# Side-chain swaps in a nanobody against a Nocardia DUF4254 protein

The target, a DUF4254 domain-containing protein from Nocardia: MIAIGPTADLPSKYQLLHACRGSVPAGHPLLDGAHRLAVLHARRWSSDRDGVDVVDQARTLLIAELDRWVTGRFPPAHGAASIHTETLGAVIDRLAYYTAAAEAAPNAAELRCLWRKLGELAVAYSDLAAEVRRGVRRLPGCS

The starting nanobody: DVQLVESGGGLVQPGGSLRLSCAASESTIKGYAMAWYRQGPGEQRELVAVIFTDGYTVYADSVKGRFTISRDNAKNMVYLLMSNLRPEDTAVYYCNRGRTAPWGQGTQVTVSS

The predicted pose of the binder on its target:
């Protein structure tokens, strides 16, 4: 059984970016969450103070749910507490933020800046996802 | 100051259904996102569901597929339809306009055989 699970169990950066834009069919918890986070970020801009608070509470709820799914699917190996300082849910939330911001960008210069940040975050996601998979499949830390 | 009165709670057996109501007064809910929260024994108050002005909804994973939030802006009402209730749904349920409006008394939901 070769390479079962890691790439099939965590979405690719491509799938996440498309999900933030509503371009990937629903069905994976992280992809559904990414889309919902992007919708919430877009709603944040048109909200008053009370609405922003509700949006931020909803985002916090979704981030925690994504992280529970990840931990349930890829539980930390013994000694894995230092594998990542930022959670996958938090990185996905930032991807969703910059995706929504890019769709609202007022000019080409701002759009290019946001796309660059998206590219950097997408790479960061891929690196963190690889560490999460290795923590489940390999002896983390000292081997 | 918006005033919110929750009602519709009660004792129900597992698998049962309840419909909670939130009557708002002194201010309209039109133009605001509205939410239901719950607080179990010894627990912190937690967000259960949100409904935005255009009807978009967000649910806690623990209640997805079982609970439905809705609103009637004309009647100044918010609702929570709860189905397939479980013992862990036992809590005092509150509605609010975020966390910045005064909390109402809440309505107790108890799910027990």
């Amino acid at each position: 059984m070769i390479a079962i699970g890691p790439t099939a169990d965590l979405p690719s950066k491509y799938q996440l970016l498309h999900a933030c834009r509503g371009s990937v069919p629903a069905g994976h918890p992280l992809l559904d969450g990414a889309h919902r986070l992007a919708v919430l970020h877009a709603r944040r801009w048109s909200s008053d103070r009370d609405g922003v608070d509700v949006v931020d509470q909803a985002r916090t709820l979704l981030i925690a749910e994504l992280d529970r799914w990840v931990t349930g699917r890829f539980p930390p190996a013994h000694g894995a507490a230092s594998i990542h300082t930022e959670t996958l849910g938090a990185v996905i939330d930032r991807l969703a933020y910059y995706t929504a911001a890019a769709e609202a960008a007022p000019n080409a210069a701002e759009l290019r800046c946001l796309w660059r940040k998206l590219g950097e975050l997408a790479v960061a996601y891929s690196d963190l996802a690889a560490e999460v998979r290795r923590g489940v499949r390999r002896l983390p830390g000292c081997s | 100051d918006v005033q919110l009165v929750e009602s519709g709670g009660g004792l129900v057996q597992p698998g049962g259904s309840l419909r909670l109501s939130c009557a708002a007064s002194e201010s309209t809910i039109k133009g605001y996102a509205m939410a239901w929260y719950r607080q179990g024994p010894g627990e912190q108050r937690e967000l259960v569901a949100v409904i935005f002005t255009d009807g978009y909804t967000v649910y806690a994973d623990s209640v997805k597929g079982r609970f439905t939030i809705s609103r009637d802006n004309a009647k100044n009402m918010v609702y929570l339809l709860m189905s397939n209730l479980r013992p862990e749904d036992t809590a005092v349920y509150y509605c609010n306009r975020g966390r910045t409006a005064p909390w109402g008394q809440g309505t107790q939901v108890t799910v027990s055989s």

The site is mostly helical. Target Val39, Leu40, Val54, Val55, Ala58, Leu61 and Leu62 offer hydrophobic surface, with Arg36 and Arg43 on one side and the acidic Asp48, Asp50 and Asp53 on another. The nanobody meets it with CDR2, CDR3 and a little of CDR1 and the framework.

All structures and binding outcomes here come from computation, not experiment. Numbering is sequential along each chain rather than by an antibody scheme. Each mutant is made from and compared with the reference, the best design so far.

## F52H+D54N

What do histidine and asparagine do at these CDR2 positions? The mutant comes out far behind in the prediction, with no reliable placement. In the reference, binder Phe52 rests against target Leu40, Arg43 and Val55, while binder Asp54 forms a salt bridge with that arginine. A more polar ring and a lost charge could both cost affinity.

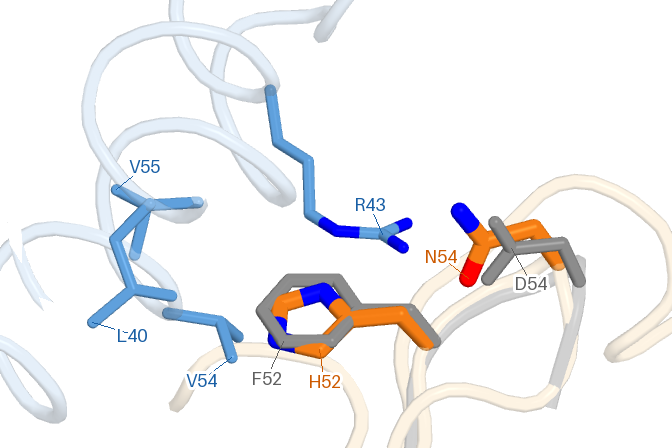
F52H+D54N laid onto the reference pose near target Leu40, Arg43, Val54 and Val55, with old side chains gray, new ones orange and target residues blue. Each close-up shows one of several predicted models, with close polar atoms joined by dashes; the description keeps to bonds found in a majority of the models.

## D54Y+Y56L

How does CDR2 fare with tyrosine at 54 and leucine at 56? The pair is expected to reduce affinity, and the binding geometry becomes uncertain. Tyrosine cannot reproduce binder Asp54's salt bridge, and leucine lacks the flat ring that binder Tyr56 lays against target Val39 and Arg43.

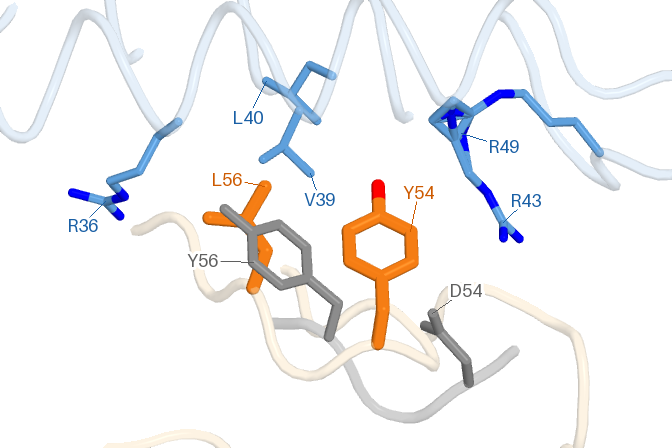
D54Y+Y56L beside target Arg36, Val39, Leu40 and Arg43.

## Y32F+F52Y

What if a hydroxyl leaves CDR1 and another appears in CDR2? Predicted affinity falls sharply, and no dependable pose emerges. Binder Tyr32 only grazes target Asp48 and Asp50, whereas binder Phe52 sits against Leu40 and Val55. A hydroxyl may suit that greasy spot poorly, though neither swap is tested alone.

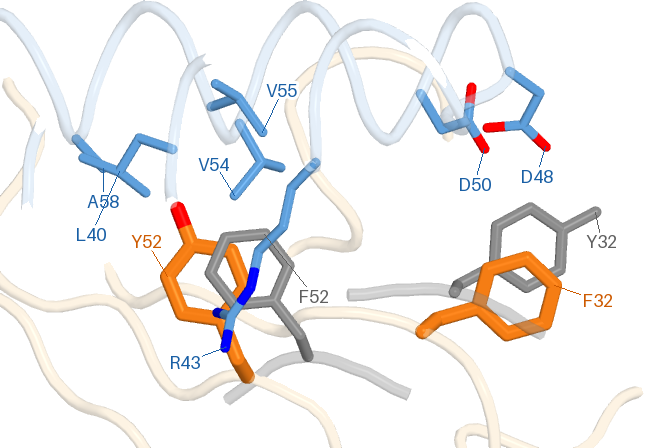
Y32F+F52Y with target Leu40, Arg43, Asp48, Asp50 and Val55.

## Y56W+R99W

Does tryptophan suit both CDR2 and CDR3? This mutant comes out behind in the prediction and cannot be placed with confidence. Binder Arg99 pairs with target Asp53 and lies against Gln57. Tryptophan removes that charge, and at binder position 56 it may be too bulky beside target Val39 and Arg43.

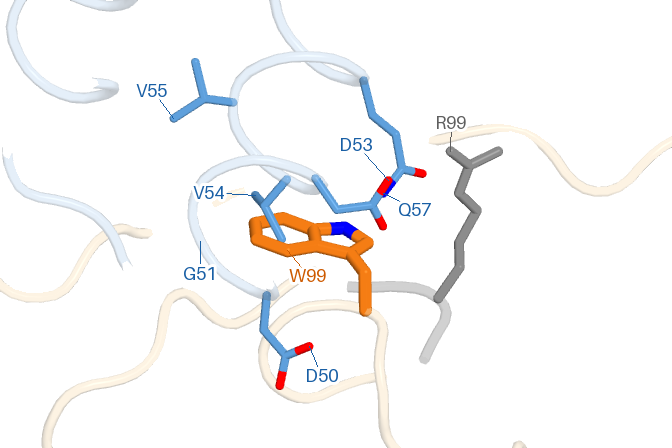
R99W laid onto the reference pose near target Asp53, Val54 and Gln57.

## V50I+Y56R+R99T

What follows from two CDR2 swaps and a threonine in CDR3? A large loss of affinity is expected, with the pose unresolved. Isoleucine enlarges binder Val50 next to target Val54, and threonine cannot form a salt bridge to target Asp53. Arginine at binder position 56 could be repelled by target Arg43, but the effects cannot be separated.

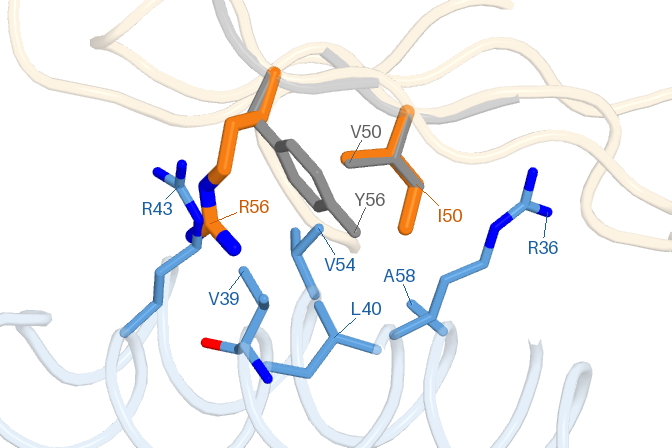
V50I and Y56R laid onto the reference pose near target Arg36, Arg43, Val54 and Ala58.

## D54S+Y56S+G98D

How do two serines in CDR2 and an aspartate in CDR3 fare? They come out far behind in the prediction, without a credible pose. The serines remove the acid and the ring that flank target Arg43. Binder Gly98 lies close to target Asp53, so an aspartate there may add repulsion.

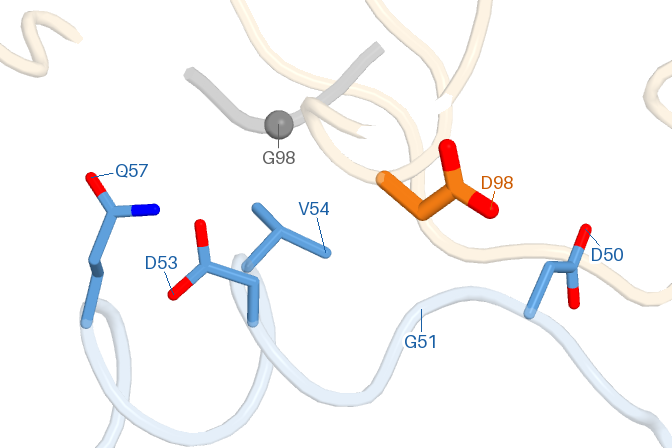
G98D near target Asp50, Asp53, Val54 and Gln57.

## Y59F+R99Q

What happens with phenylalanine at CDR2 position 59 and glutamine at CDR3 position 99? Predicted affinity stays about level, and the reference is kept. Binder position 59 is marginal with either ring. Binder Gln99 gives up the bonds to target Asp53, and binder Thr100 loses its hydrogen bond to target Asp50. New contacts from binder Gly31 and Tyr32 to target Arg49 may compensate.

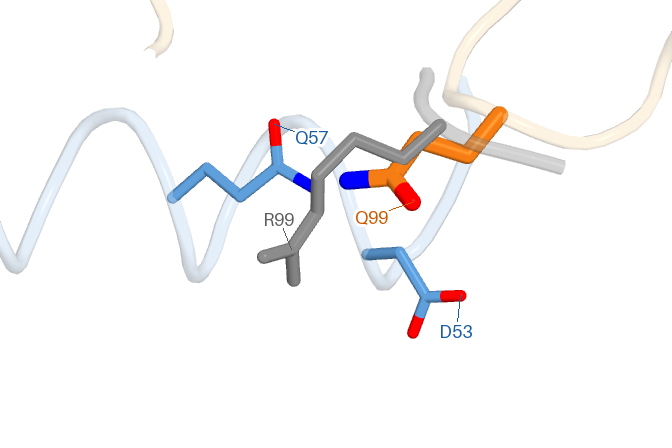
R99Q beside target Asp53 and Gln57.

## Y32R

What does arginine do in CDR1? It comes out far ahead in the prediction and becomes the reference. Where tyrosine only brushed the acidic patch, binder Arg32 forms a salt bridge with target Asp48, so matching charge is the likely reason. CDR2 also adjusts: binder Tyr56 leaves target Val39 and, along with the binder's Thr57 backbone, hydrogen-bonds to target Arg36.

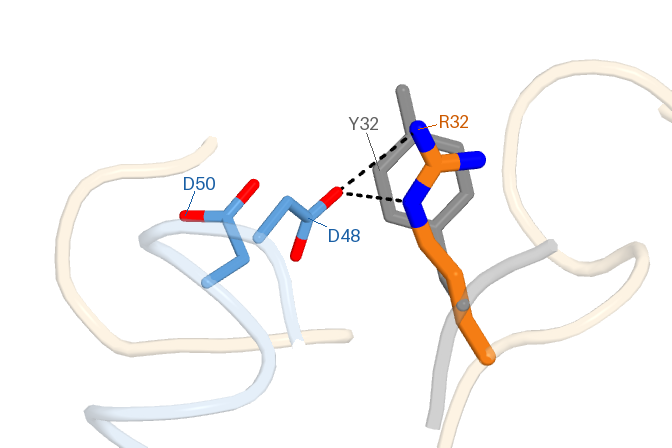
Y32R beside target Asp48 and Asp50.

## F52Y+V58Q+G98Y

How do two tyrosines and a glutamine fare across CDR2 and CDR3? The trio is expected to reduce affinity greatly, leaving no trustworthy pose. Binder Phe52 and Val58 both cover hydrophobic surface, the latter at target Ala58, Leu61 and Leu62, and both become more polar. Tyrosine may also overfill the space at binder Gly98.

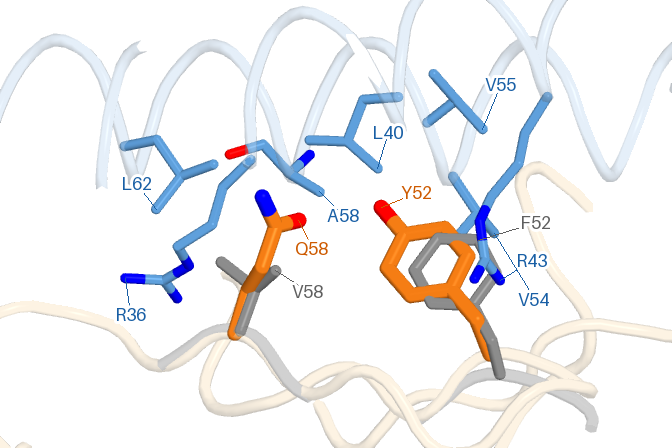
F52Y and V58Q laid onto the reference pose near target Leu40, Val55, Ala58 and Leu62.

## V58I+R99F

What about isoleucine in CDR2 with phenylalanine in CDR3? The mutant falls behind in the prediction. Though larger than valine, binder Ile58 keeps target Leu62 but loses Ala58 and Leu61. Binder Phe99 still lies against target Asp53 and Gln57, without arginine's salt bridge or backbone hydrogen bond. Either loss could contribute.

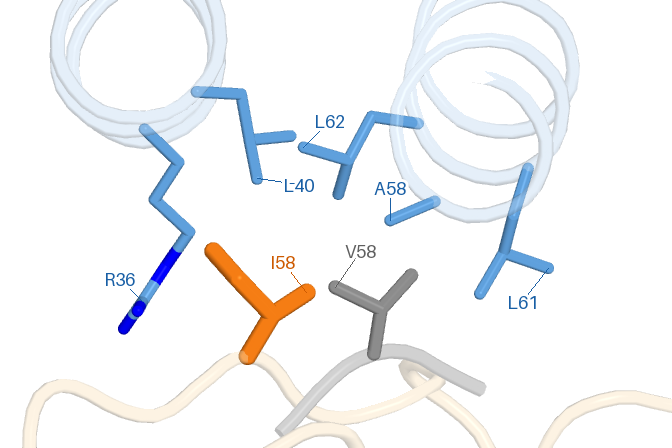
V58I among target Ala58, Leu61 and Leu62.

## F52Q+T57E

How does CDR2 take glutamine and glutamate? Expected affinity drops steeply, and the model settles on no clear arrangement. Glutamine removes the binder's ring from target Leu40 and Val55, a plausible cause. Binder Thr57 reaches target Arg36 through a backbone hydrogen bond, so glutamate's effect is harder to judge.

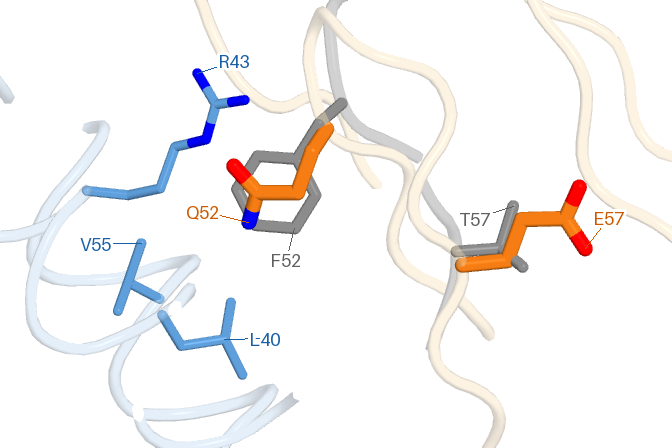
F52Q+T57E with target Leu40, Arg43 and Val55.

## A101G

Does one methyl group in CDR3 matter? Removing it is expected to reduce affinity. Binder Ala101 only skims target Asp50, and glycine makes no lasting contact. Elsewhere, binder Thr57 and Asp61 lose touch with target Arg36 and Arg68, respectively. The local contacts explain little, though a more flexible loop is one possibility.

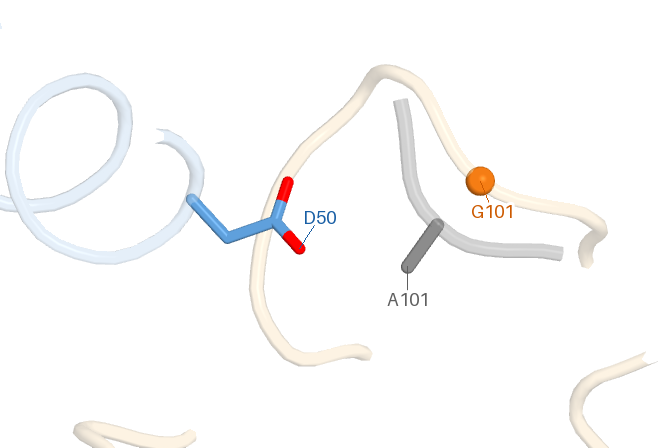
A101G near target Asp50.

## G98L+R99L

What do neighboring leucines do in CDR3? They come out far behind in the prediction, with the pose in doubt. Binder Arg99's pairing with target Asp53 is no longer possible, and binder position 98 gains greasy bulk beside target Asp50 and Asp53.

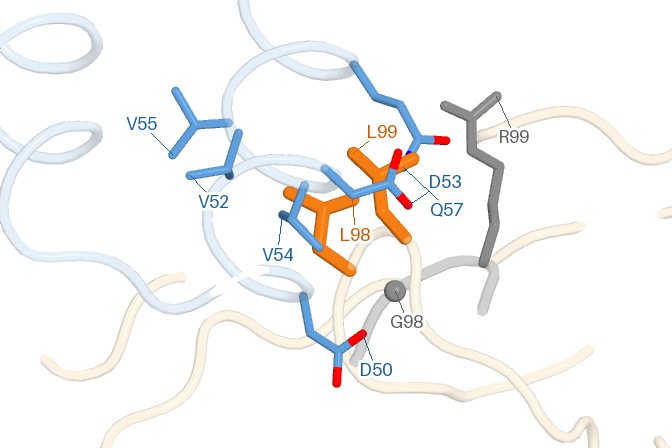
G98L+R99L laid onto the reference pose near target Asp50, Asp53, Val54 and Gln57.

## G98I

What does isoleucine alone do at CDR3 position 98? It is expected to reduce affinity greatly, and no convincing complex forms in the model. Binder Gly98 sits just off target Asp50, Asp53 and Val54. This single swap suggests too little room there for a large side chain.

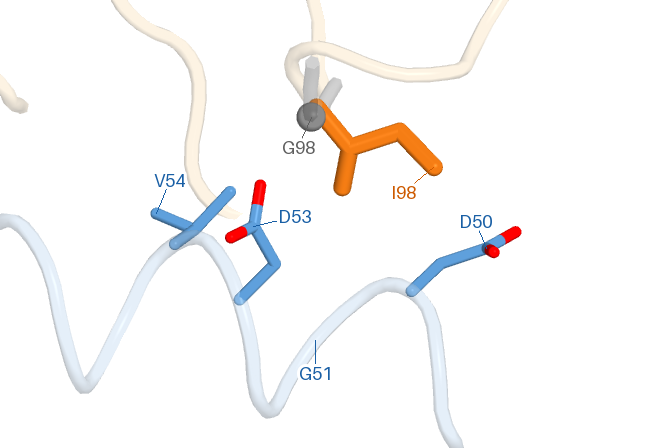
G98I near target Asp50, Asp53 and Val54.

## V50I+G98S

How does isoleucine in CDR2 combine with serine in CDR3? The pair is expected to enhance affinity and becomes the reference. Binder Ile50 extends valine's contact with target Val54 to Gln57 and Ala58. Binder Ser98, small and polar, hydrogen-bonds to target Asp50, which also gains a salt bridge from binder Arg32 but loses its bond to binder Thr100. Neither swap can take sole credit.

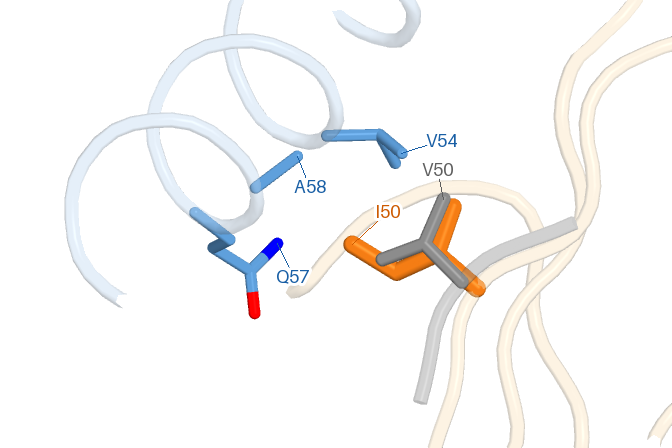
V50I beside target Val54, Gln57 and Ala58.

## F52W+Y56F+S98G

What comes of changing both CDR2 rings and restoring glycine in CDR3? The mutant comes out ahead in the prediction and becomes the reference. Binder Trp52 keeps target Leu40, Arg43 and Val55, trading Ala58 for Val54. Binder Phe56 gives up tyrosine's hydrogen bond to target Arg36 but adds contact with Val39. Better hydrophobic coverage may outweigh the loss of the bonds from binder Ser98 and Arg32 to target Asp50.

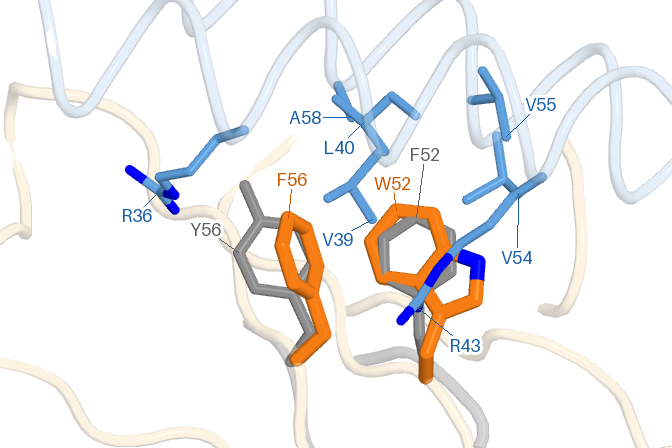
F52W and Y56F against target Arg36, Val39, Leu40, Arg43, Val54 and Val55.

## What this target wants

The best design carries Y32R+V50I+F52W+Y56F. It comes out far ahead of the start in the prediction, with a confidently modelled interface.

Its sequence: DVQLVESGGGLVQPGGSLRLSCAASESTIKGRAMAWYRQGPGEQRELVAIIWTDGFTVYADSVKGRFTISRDNAKNMVYLLMSNLRPEDTAVYYCNRGRTAPWGQGTQVTVSS

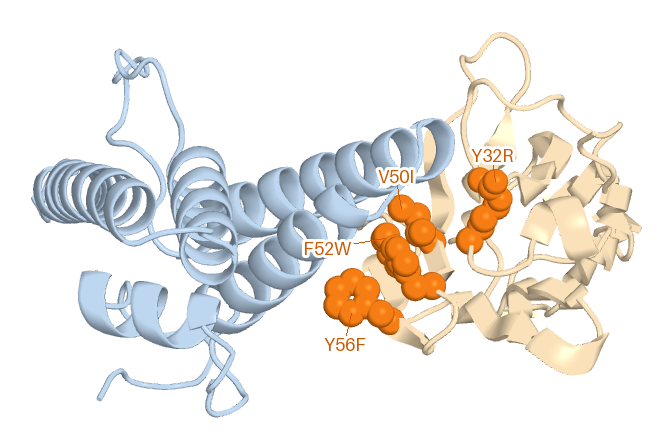
The final complex, with the target pale blue, the binder pale orange and side chains that differ from the start as orange spheres.

The predictions favor a hydrophobic center in CDR2. Binder Trp52 and Phe56 cover the surface around target Leu40 and Arg43, while binder Ile50 and Val58 cover target Val54, Ala58, Leu61 and Leu62. In the framework, binder Tyr37 and Leu47 meet target Gln57, and binder Asp61 and Lys64 pair with target Arg68 and Glu65, respectively.

Around that center, they favor complementary charges. Binder Arg32 facing target Asp48 is the clearest gain from a single swap. Binder Asp54 pairs with target Arg43, binder Arg97 with target Asp50, and binder Arg99 with target Asp53, although one mutant with glutamine at 99 holds level.

They favor keeping binder position 98 small, as glycine or serine, and retaining binder Ala101. Bulk at 98 is best avoided. Mutants with histidine, tyrosine or glutamine at 52, without the acid at 54, or with anything but tyrosine or phenylalanine at 56 all fall behind, but each carries other swaps, so those cautions are less certain.